Student: The target is a DUF222 domain-containing protein from Actinomycetes: MTPDEVEVALARLAAQPDSRLSARADGDATSADAHLRAAVRLRDIAVVAERLQRDAVTAARAGGASWAHVGEALGISRQAAQQRFGTREPRDLAAQERLLGPVSRADEVAQLTLAGRAGWRPVASRHGEHVLTRDPQCWEVRRVSMLGPSALGGRDGWVLATTRFPDCFQVRPAT

The starting binder is a nanobody, numbered sequentially along its chain: DVQLVESGGGLVQPGGSLRLSCAASESISEDDDMAWYRQGPGEQRELVAVIKGGGKAVYADSVKGRFTISRDNAKNMVYLLMSNLRPEDTAVYYCNRLDPGPWGQGTQVTVSS

Computed backbone of the complex, before any changes:
């Protein structure tokens, strides 16, 4: 994609209709209100894009990429890449939250499912760990590709719970 | 911070049984869910069982039917009864509240003929 094509795609995403927006149904929203909604969505898109970049760098590192390789790909020095991506802030857990990890990508779905059957729903993910919250409902958990047709859920009771590039973690009530 | 101390490990032959114990330094609330993990040689820790405050237990598929988690809140104890042990159950076993740490020393279980 060219930079201009990326801009058009992001603008369309920021302007995308939402079924809860009565202003869209009415057509009466002022242009100022519509621009402010787009600005809020673009702020949210920027936050998400930064997180996706961090996740992608972490995945590349887990796959064996050196900091020199990361730097070359991003057009920054090895030292800058390591400074920017080499340290993560410790996660502060709320009182009702717990942490599952460290856990490998190969083992994580089985462990998330076990925790889900015990009433612990995943709510945030990063490489090697998942934040869980207590939930009266018990859950099945699956992992699907962000690039696949099932990424957002919505079939067979699956709903999106959390993401870690390039993975989506979805939950469904356990029987 | 609650301190958790694991014990009851040892060397056992395949098909044998062991009972692991987890002693908590503070009262275990009836609202606390408690868990057992294990870490085999060269492996990351894996969750094997959870017991909810109300006593419902959930197990990893690899141990279901062979392991039983239980709790005695009056004694601040959590247990893991392991039966029909297999060589792949060899690991250091840890008790935890699904908390990032600190971890106890664990208790070694070795299943070998």
């Amino acid at each position: 994609m060219t930079p201009d094509e990326v801009e058009v795609a992001l603008a369309r995403l920021a302007a995308q209709p939402d079924s809860r927006l009565s202003a869209r149904a009415d057509g009466d929203a002022t242009s100022a209100d519509a621009h402010l909604r787009a600005a809020v969505r673009l702020r949210d898109i920027a936050v998400v894009a930064e997180r996706l970049q961090r996740d992608a760098v972490t995945a590349a590192r887990a796959g064996g990429a050196s900091w020199a390789h990361v730097g070359e790909a991003l057009g920054i020095s090895r030292q800058a890449a390591q400074q920017r991506f080499g340290t993560r802030e410790p996660r502060d857990l709320a009182a009702q939250e717990r942490l599952l990890g460290p856990v490998s990508r190969a083992d994580e779905v089985a462990q998330l499912t076990l925790a889900g059957r015990a009433g612990w729903r995943p709510v945030a993910s990063r490489h090697g760990e998942h934040v869980l919250t207590r939930d009266p409902q018990c859950w099945e958990v699956r992992r699907v590709s962000m690039l696949g047709p099932s990424a957002l859920g919505g079939r067979d009771g699956w709903v999106l719970a959390t993401t870690r590039f390039p993975d989506c973690f979805q939950v469904r009530p356990a029987t | 911070d609650v301190q958790l101390v694991e014990s009851g490990g040892g060397l056992v032959q395949p098909g044998g049984s062991l009972r692991l114990s987890c002693a908590a330094s503070e009262s275990i609330s009836e609202d606390d869910d408690m868990a057992w993990y294990r870490q085999g040689p060269g492996e990351q820790r894996e969750l094997v069982a959870v017991i909810k405050g109300g006593g419902k237990a959930v197990y990893a598929d690899s141990v279901k039917g062979r392991f039983t988690i239980s709790r005695d809140n009056a004694k601040n104890m959590v247990y893991l009864l392991m039966s029909n042990l297999r060589p792949e159950d060899t690991a250091v076993y840890y008790c935890n509240r699904l908390d990032p740490g600190p971890w106890g020393q664990g208790t070694q279980v070795t299943v070998s003929s």

Where do they meet?

Tutor: The target site includes helix residues Q111, L114, A115, R117 and A118, strand residues R98, L99, W120 and R134, and nearby loops. All structures and binding effects here come from computation rather than measurement.

Student: The first mutant changes D to G at position 31 and R to H at position 97. The old residues make backbone hydrogen bonds to target R134 and R98, respectively. Does this damage the interface?

Tutor: Yes, binding likely suffers badly against the reference, our best design so far. No reliable binding arrangement emerges, and neither replacement can be blamed separately.

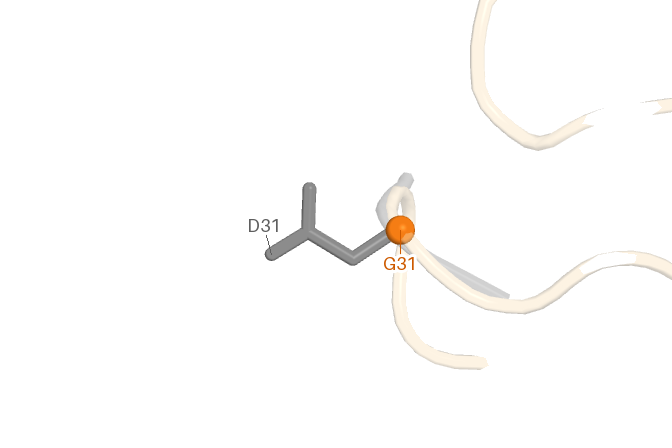
D to G at position 31 is overlaid on the reference pose, old side chain gray and new orange, with no target residue near enough to appear in blue. Each close-up shows one of several predicted models, with close polar atoms joined by dashes; the discussion ignores those that don't recur across predictions.

Student: Binder Y59, in CDR2, grazes target L114 and R117. Is Y to N at position 59 harmful or helpful?

Tutor: Harmful, apparently, and the predicted placement is uncertain. Such light contact explains little, though the ring may support the binder's own structure.

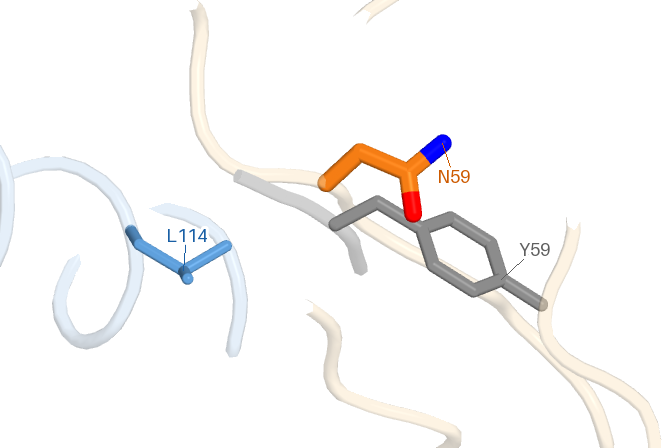
Y to N at position 59 is shown beside target L114.

Student: In CDR1, D32 brushes target R134, while D33 forms a salt bridge with it and both touches and hydrogen-bonds to target W120. Do D to E at position 32 and D to Q at position 33 enhance affinity?

Tutor: No, predicted affinity is greatly diminished, with no dependable pose. Neutral glutamine cannot keep the salt bridge, which may contribute.

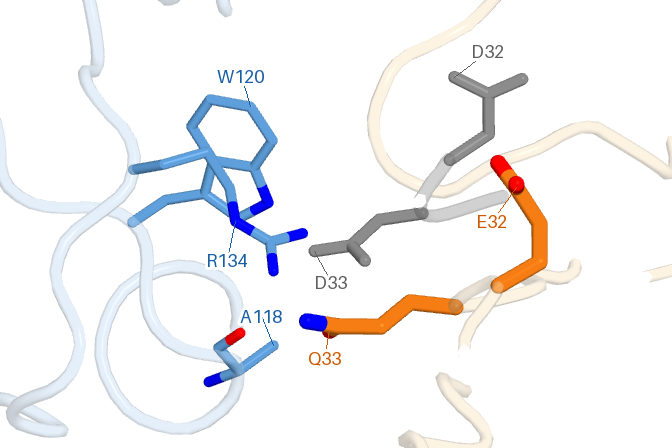
D to E at position 32 and D to Q at position 33 appear with target A118, W120 and R134.

Student: Binder V50 rests against target A118, and binder P100 against target L93 and L99. Where does V to A at position 50 with P to V at position 100 land?

Tutor: Far below the reference in the prediction, without a clear docking. Alanine may leave a gap, or losing proline may reshape CDR3.

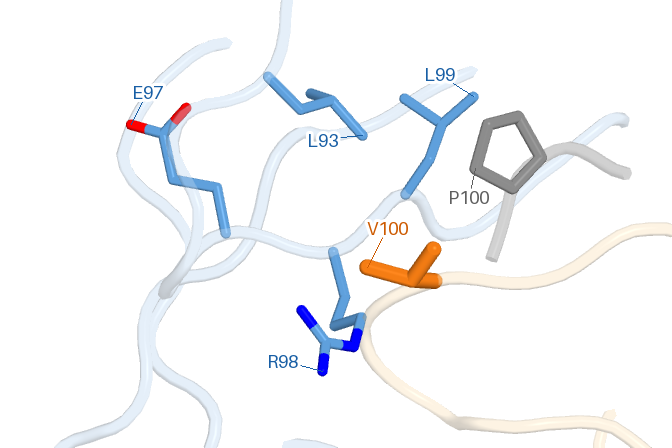
P to V at position 100 is overlaid on the reference pose near target L93, E97, R98 and L99.

Student: Binder L98, in CDR3, lies against target R98 and W120 and bonds backbone to backbone with target L99. Does L to V at position 98 damage the interface?

Tutor: Yes, binding likely suffers severely, and the geometry is unresolved. Valine is shorter and branches near the backbone, so it may not reach that surface.

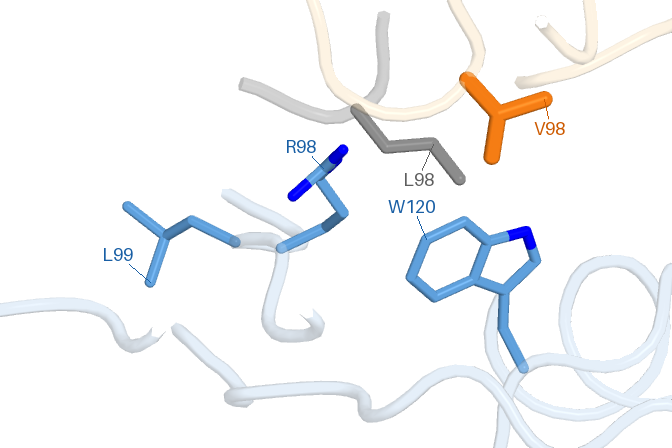
L to V at position 98 is shown with target R98, L99 and W120.

Student: Take Y to F at position 59 with P to L at position 100. The tyrosine skims target L114 and R117, and the proline touches target L93 and L99. Harmful or helpful?

Tutor: Helpful, by the prediction, so this becomes the reference. F59 grazes target L114, L100 settles against target R98, and binder D99 now touches target L99. Leucine may suit the arginine's hydrocarbon stem while phenylalanine preserves a ring, but their contributions cannot be separated.

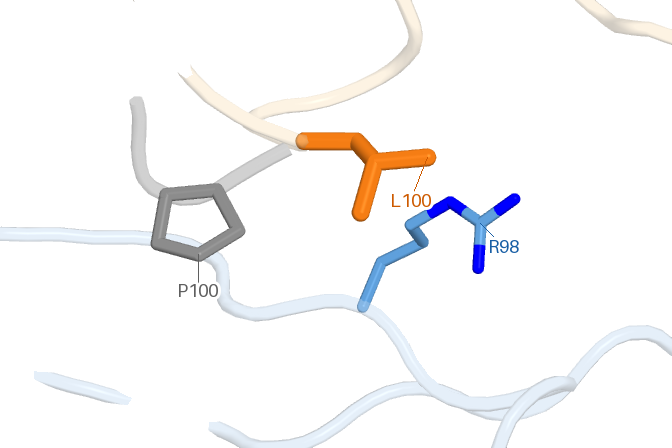
P to L at position 100 appears beside target R98, with the old binder overlaid on the new pose.

Student: With binder D99 now against target L99, does D to N at position 99 enhance affinity?

Tutor: Yes, predicted affinity is enhanced, and the reference takes on N99. It hydrogen-bonds to the backbone of target L99, although binder Q44 loses contact with target V103. The amide can donate a hydrogen bond, unlike charged aspartate, which plausibly explains the gain.

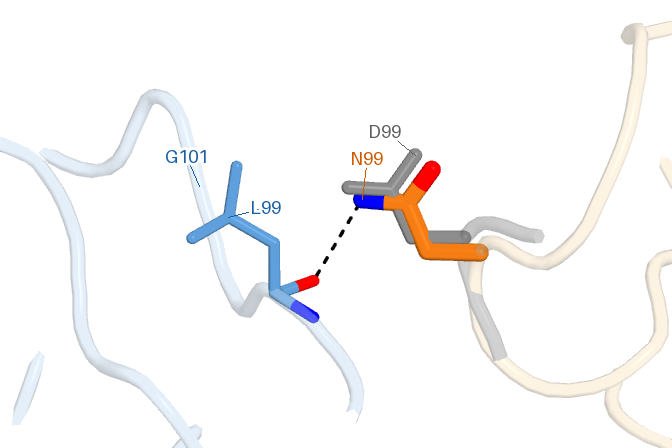
D to N at position 99 is shown with target L99 and G101.

Student: Binder R97 has a backbone hydrogen bond to target R98, and binder L98 touches that arginine and target W120. Where does R to M at position 97 with L to P at position 98 land?

Tutor: Far below the reference, as modelled, with no trustworthy pose. Proline restricts the backbone and may distort CDR3, though the methionine could also matter.

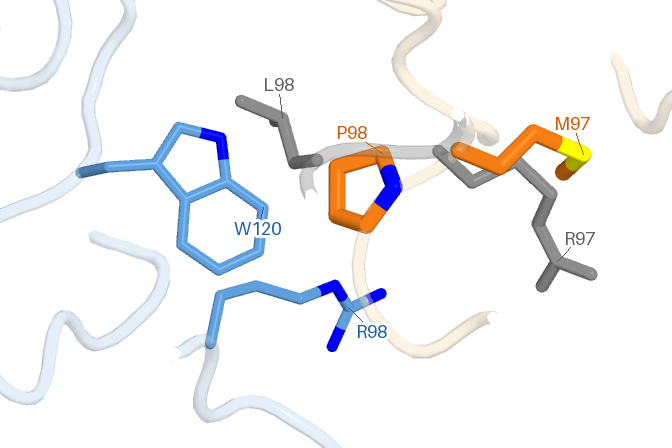
R to M at position 97 and L to P at position 98 are overlaid on the reference pose by target R98 and W120.

Student: Does L to N at position 98 alone damage the interface, given the leucine's contact with target R98 and W120?

Tutor: Yes, binding likely suffers greatly, and no convincing complex forms. A short polar amide probably covers the tryptophan and the arginine's stem poorly.

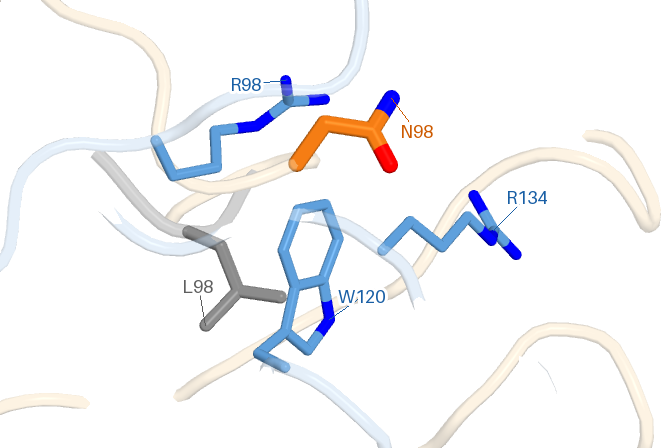
L to N at position 98 is overlaid on the reference pose near target R98, W120 and R134.

Student: In CDR2, K52 touches target A118 and hydrogen-bonds to its backbone, close to the target's similarly charged R134. Binder G54 has no steady contact. Is K to N at position 52 with G to E at position 54 harmful or helpful?

Tutor: Very harmful, apparently, with no reliable predicted placement. Asparagine may be too short for that bond, or the loop may need glycine's flexibility.

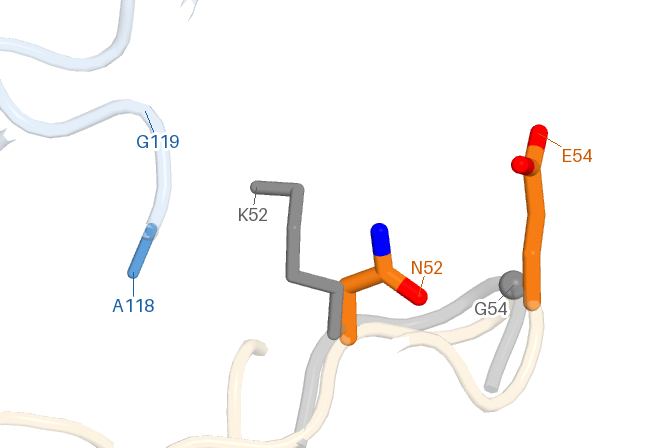
K to N at position 52 and G to E at position 54 are overlaid on the reference pose by target A118 and G119.

Student: Binder L98 still lies against target R98 and W120. Does L to M at position 98 enhance affinity?

Tutor: Yes, computed affinity is enhanced, and M98 joins the reference. It keeps that packing and adds a backbone hydrogen bond to target R98. A long, flexible, nonpolar chain probably covers this surface while letting the backbone settle.

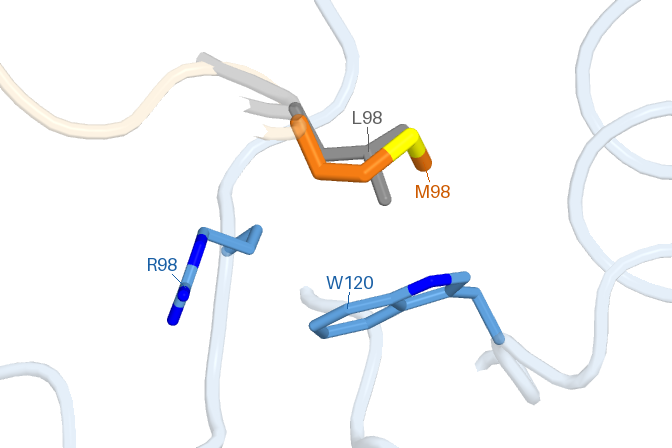
L to M at position 98 is shown with target R98 and W120.

Student: Binder R97 and L100 both meet target R98, by a backbone hydrogen bond and by packing. Where does R to Y at position 97 with L to N at position 100 land?

Tutor: Far below the reference in predicted binding. N100 touches target L99 and hydrogen-bonds to target G101's backbone, and binder Q44 bonds to target S104's backbone. But Y97 has no steady contact, and M98 stops packing against target R98. The new bonds seemingly cannot repay the loosened hold on that arginine.

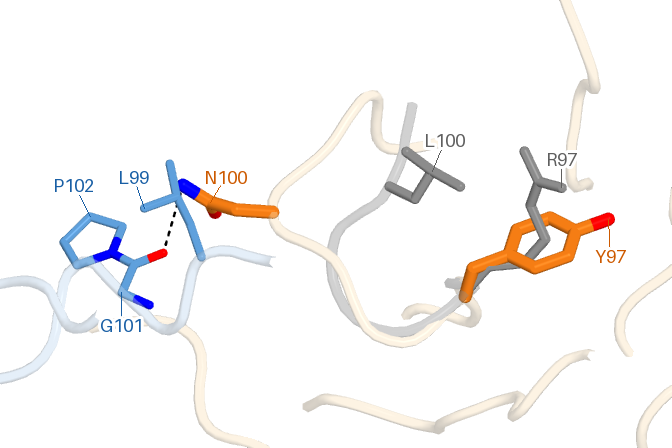
R to Y at position 97 and L to N at position 100 appear with target L99, G101 and P102, the old binder overlaid on the new pose.

Student: Binder V50 sits against target A118, while binder K56 just brushes target R117 and C138. Do V to W at position 50 and K to W at position 56 damage the interface?

Tutor: Yes, binding likely suffers heavily, and the docking is uncertain. Tryptophan at 50 may crowd the target helix, though either replacement could be responsible.

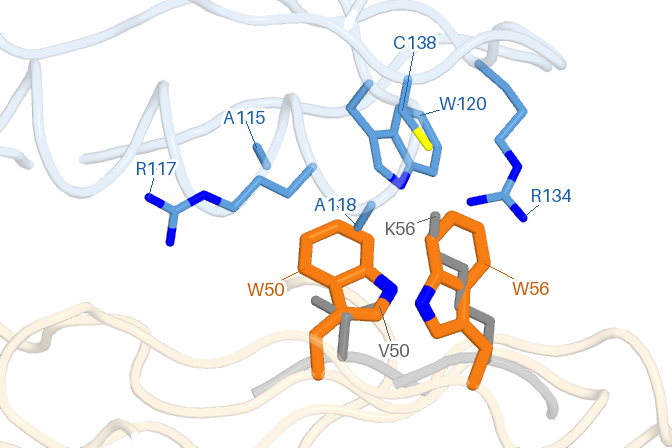
V to W at position 50 and K to W at position 56 appear with target A115, R117, A118, W120, R134 and C138.

Student: Binder D31 has its backbone bond to target R134, and D33 pairs with that arginine and hydrogen-bonds to target W120. Is D to N at position 31 with D to F at position 33 harmful or helpful?

Tutor: Very harmful, the prediction suggests, with no credible pose. Phenylalanine can make neither polar interaction of D33, a plausible but unisolated cause.

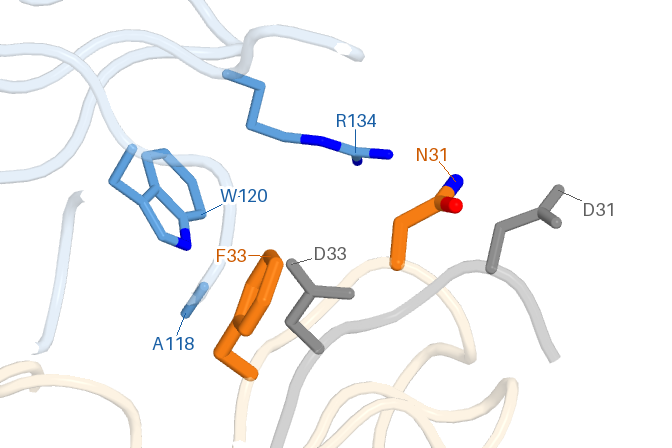
D to N at position 31 and D to F at position 33 appear with target A118, W120 and R134.

Student: Binder D33 engages target W120 and R134, and binder R97 bonds to target R98. Do D to E at position 33 and R to E at position 97 enhance affinity?

Tutor: No, expected affinity is sharply diminished, and the pose shifts. E33 touches and hydrogen-bonds to target W120 but lacks the salt bridge. E97 keeps the backbone bond, adding a salt bridge to target R78 and a hydrogen bond to target Q79. Binder D1, V2 and E26 gain contacts, while D31 and K52 lose their hydrogen bonds to target R134 and A118. The reversed charge may draw the binder away from its anchors, or the longer acid at 33 may fit poorly.

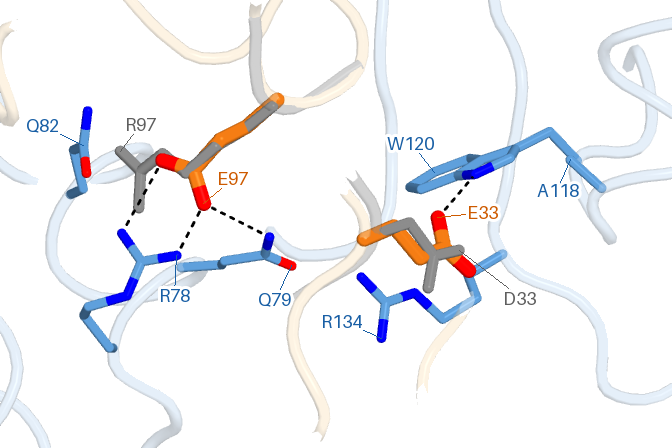
D to E at position 33 and R to E at position 97 appear with target R78, Q79, W120 and R134, the old binder overlaid on the new pose.

Student: Where does D to W at position 33 land alone, replacing the aspartate bonded to target W120 and R134?

Tutor: Far below the reference, as computed, without a dependable arrangement. A bulky neutral ring probably cannot stand in for a compact acid beside that arginine.

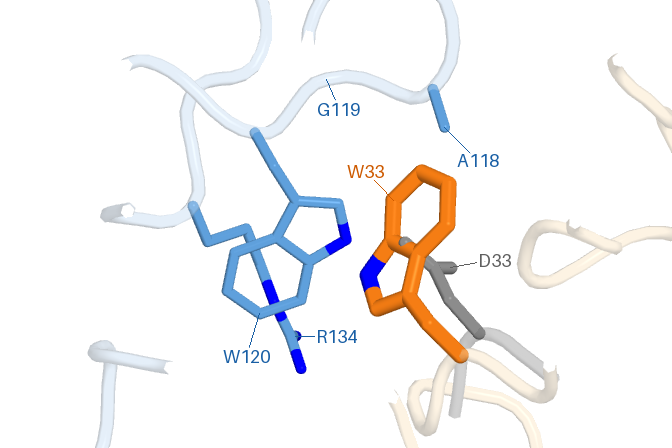
D to W at position 33 is shown with target A118, G119, W120 and R134.

Student: Which design is best overall?

Tutor: The one carrying F59, M98, N99 and L100, with a confidently modelled interface and predicted binding far better than the start: DVQLVESGGGLVQPGGSLRLSCAASESISEDDDMAWYRQGPGEQRELVAVIKGGGKAVFADSVKGRFTISRDNAKNMVYLLMSNLRPEDTAVYYCNRMNLGPWGQGTQVTVSS

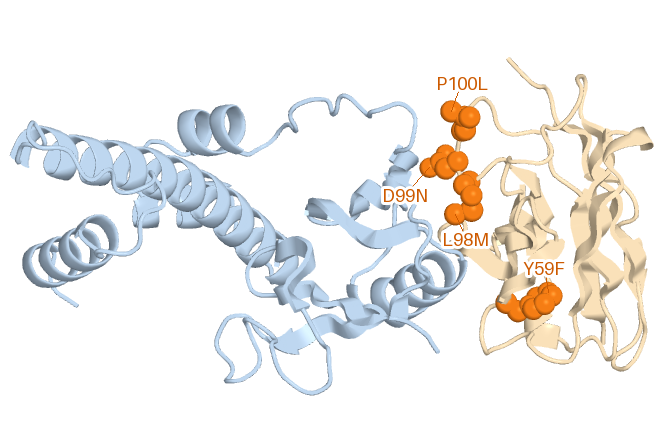
The final complex shows the target in pale blue and the binder in pale orange, with side chains that differ from the start as orange spheres.

Student: What does this target want from a binder?

Tutor: The predictions favor a CDR3 fitted around target R98, L99 and W120: flexible, nonpolar methionine at 98, an amide at 99, and R97 retained. Leucine at 100 and phenylalanine at 59 are favored as a pair. They also favor a short acid at binder 33, facing target W120 and R134.

Along the target helix, the modelled interface uses the binder's nonpolar L47, V50 and V58, K52's bond to target A118, and D61's salt bridge with target R117, though no mutant tests these individually.

The predictions disfavor short side chains at binder 98, tryptophan at 33 and asparagine at 59. Paired replacements also caution against bulky rings at 50 and 56, and against gaining new contacts at the expense of those with target R98 and R134.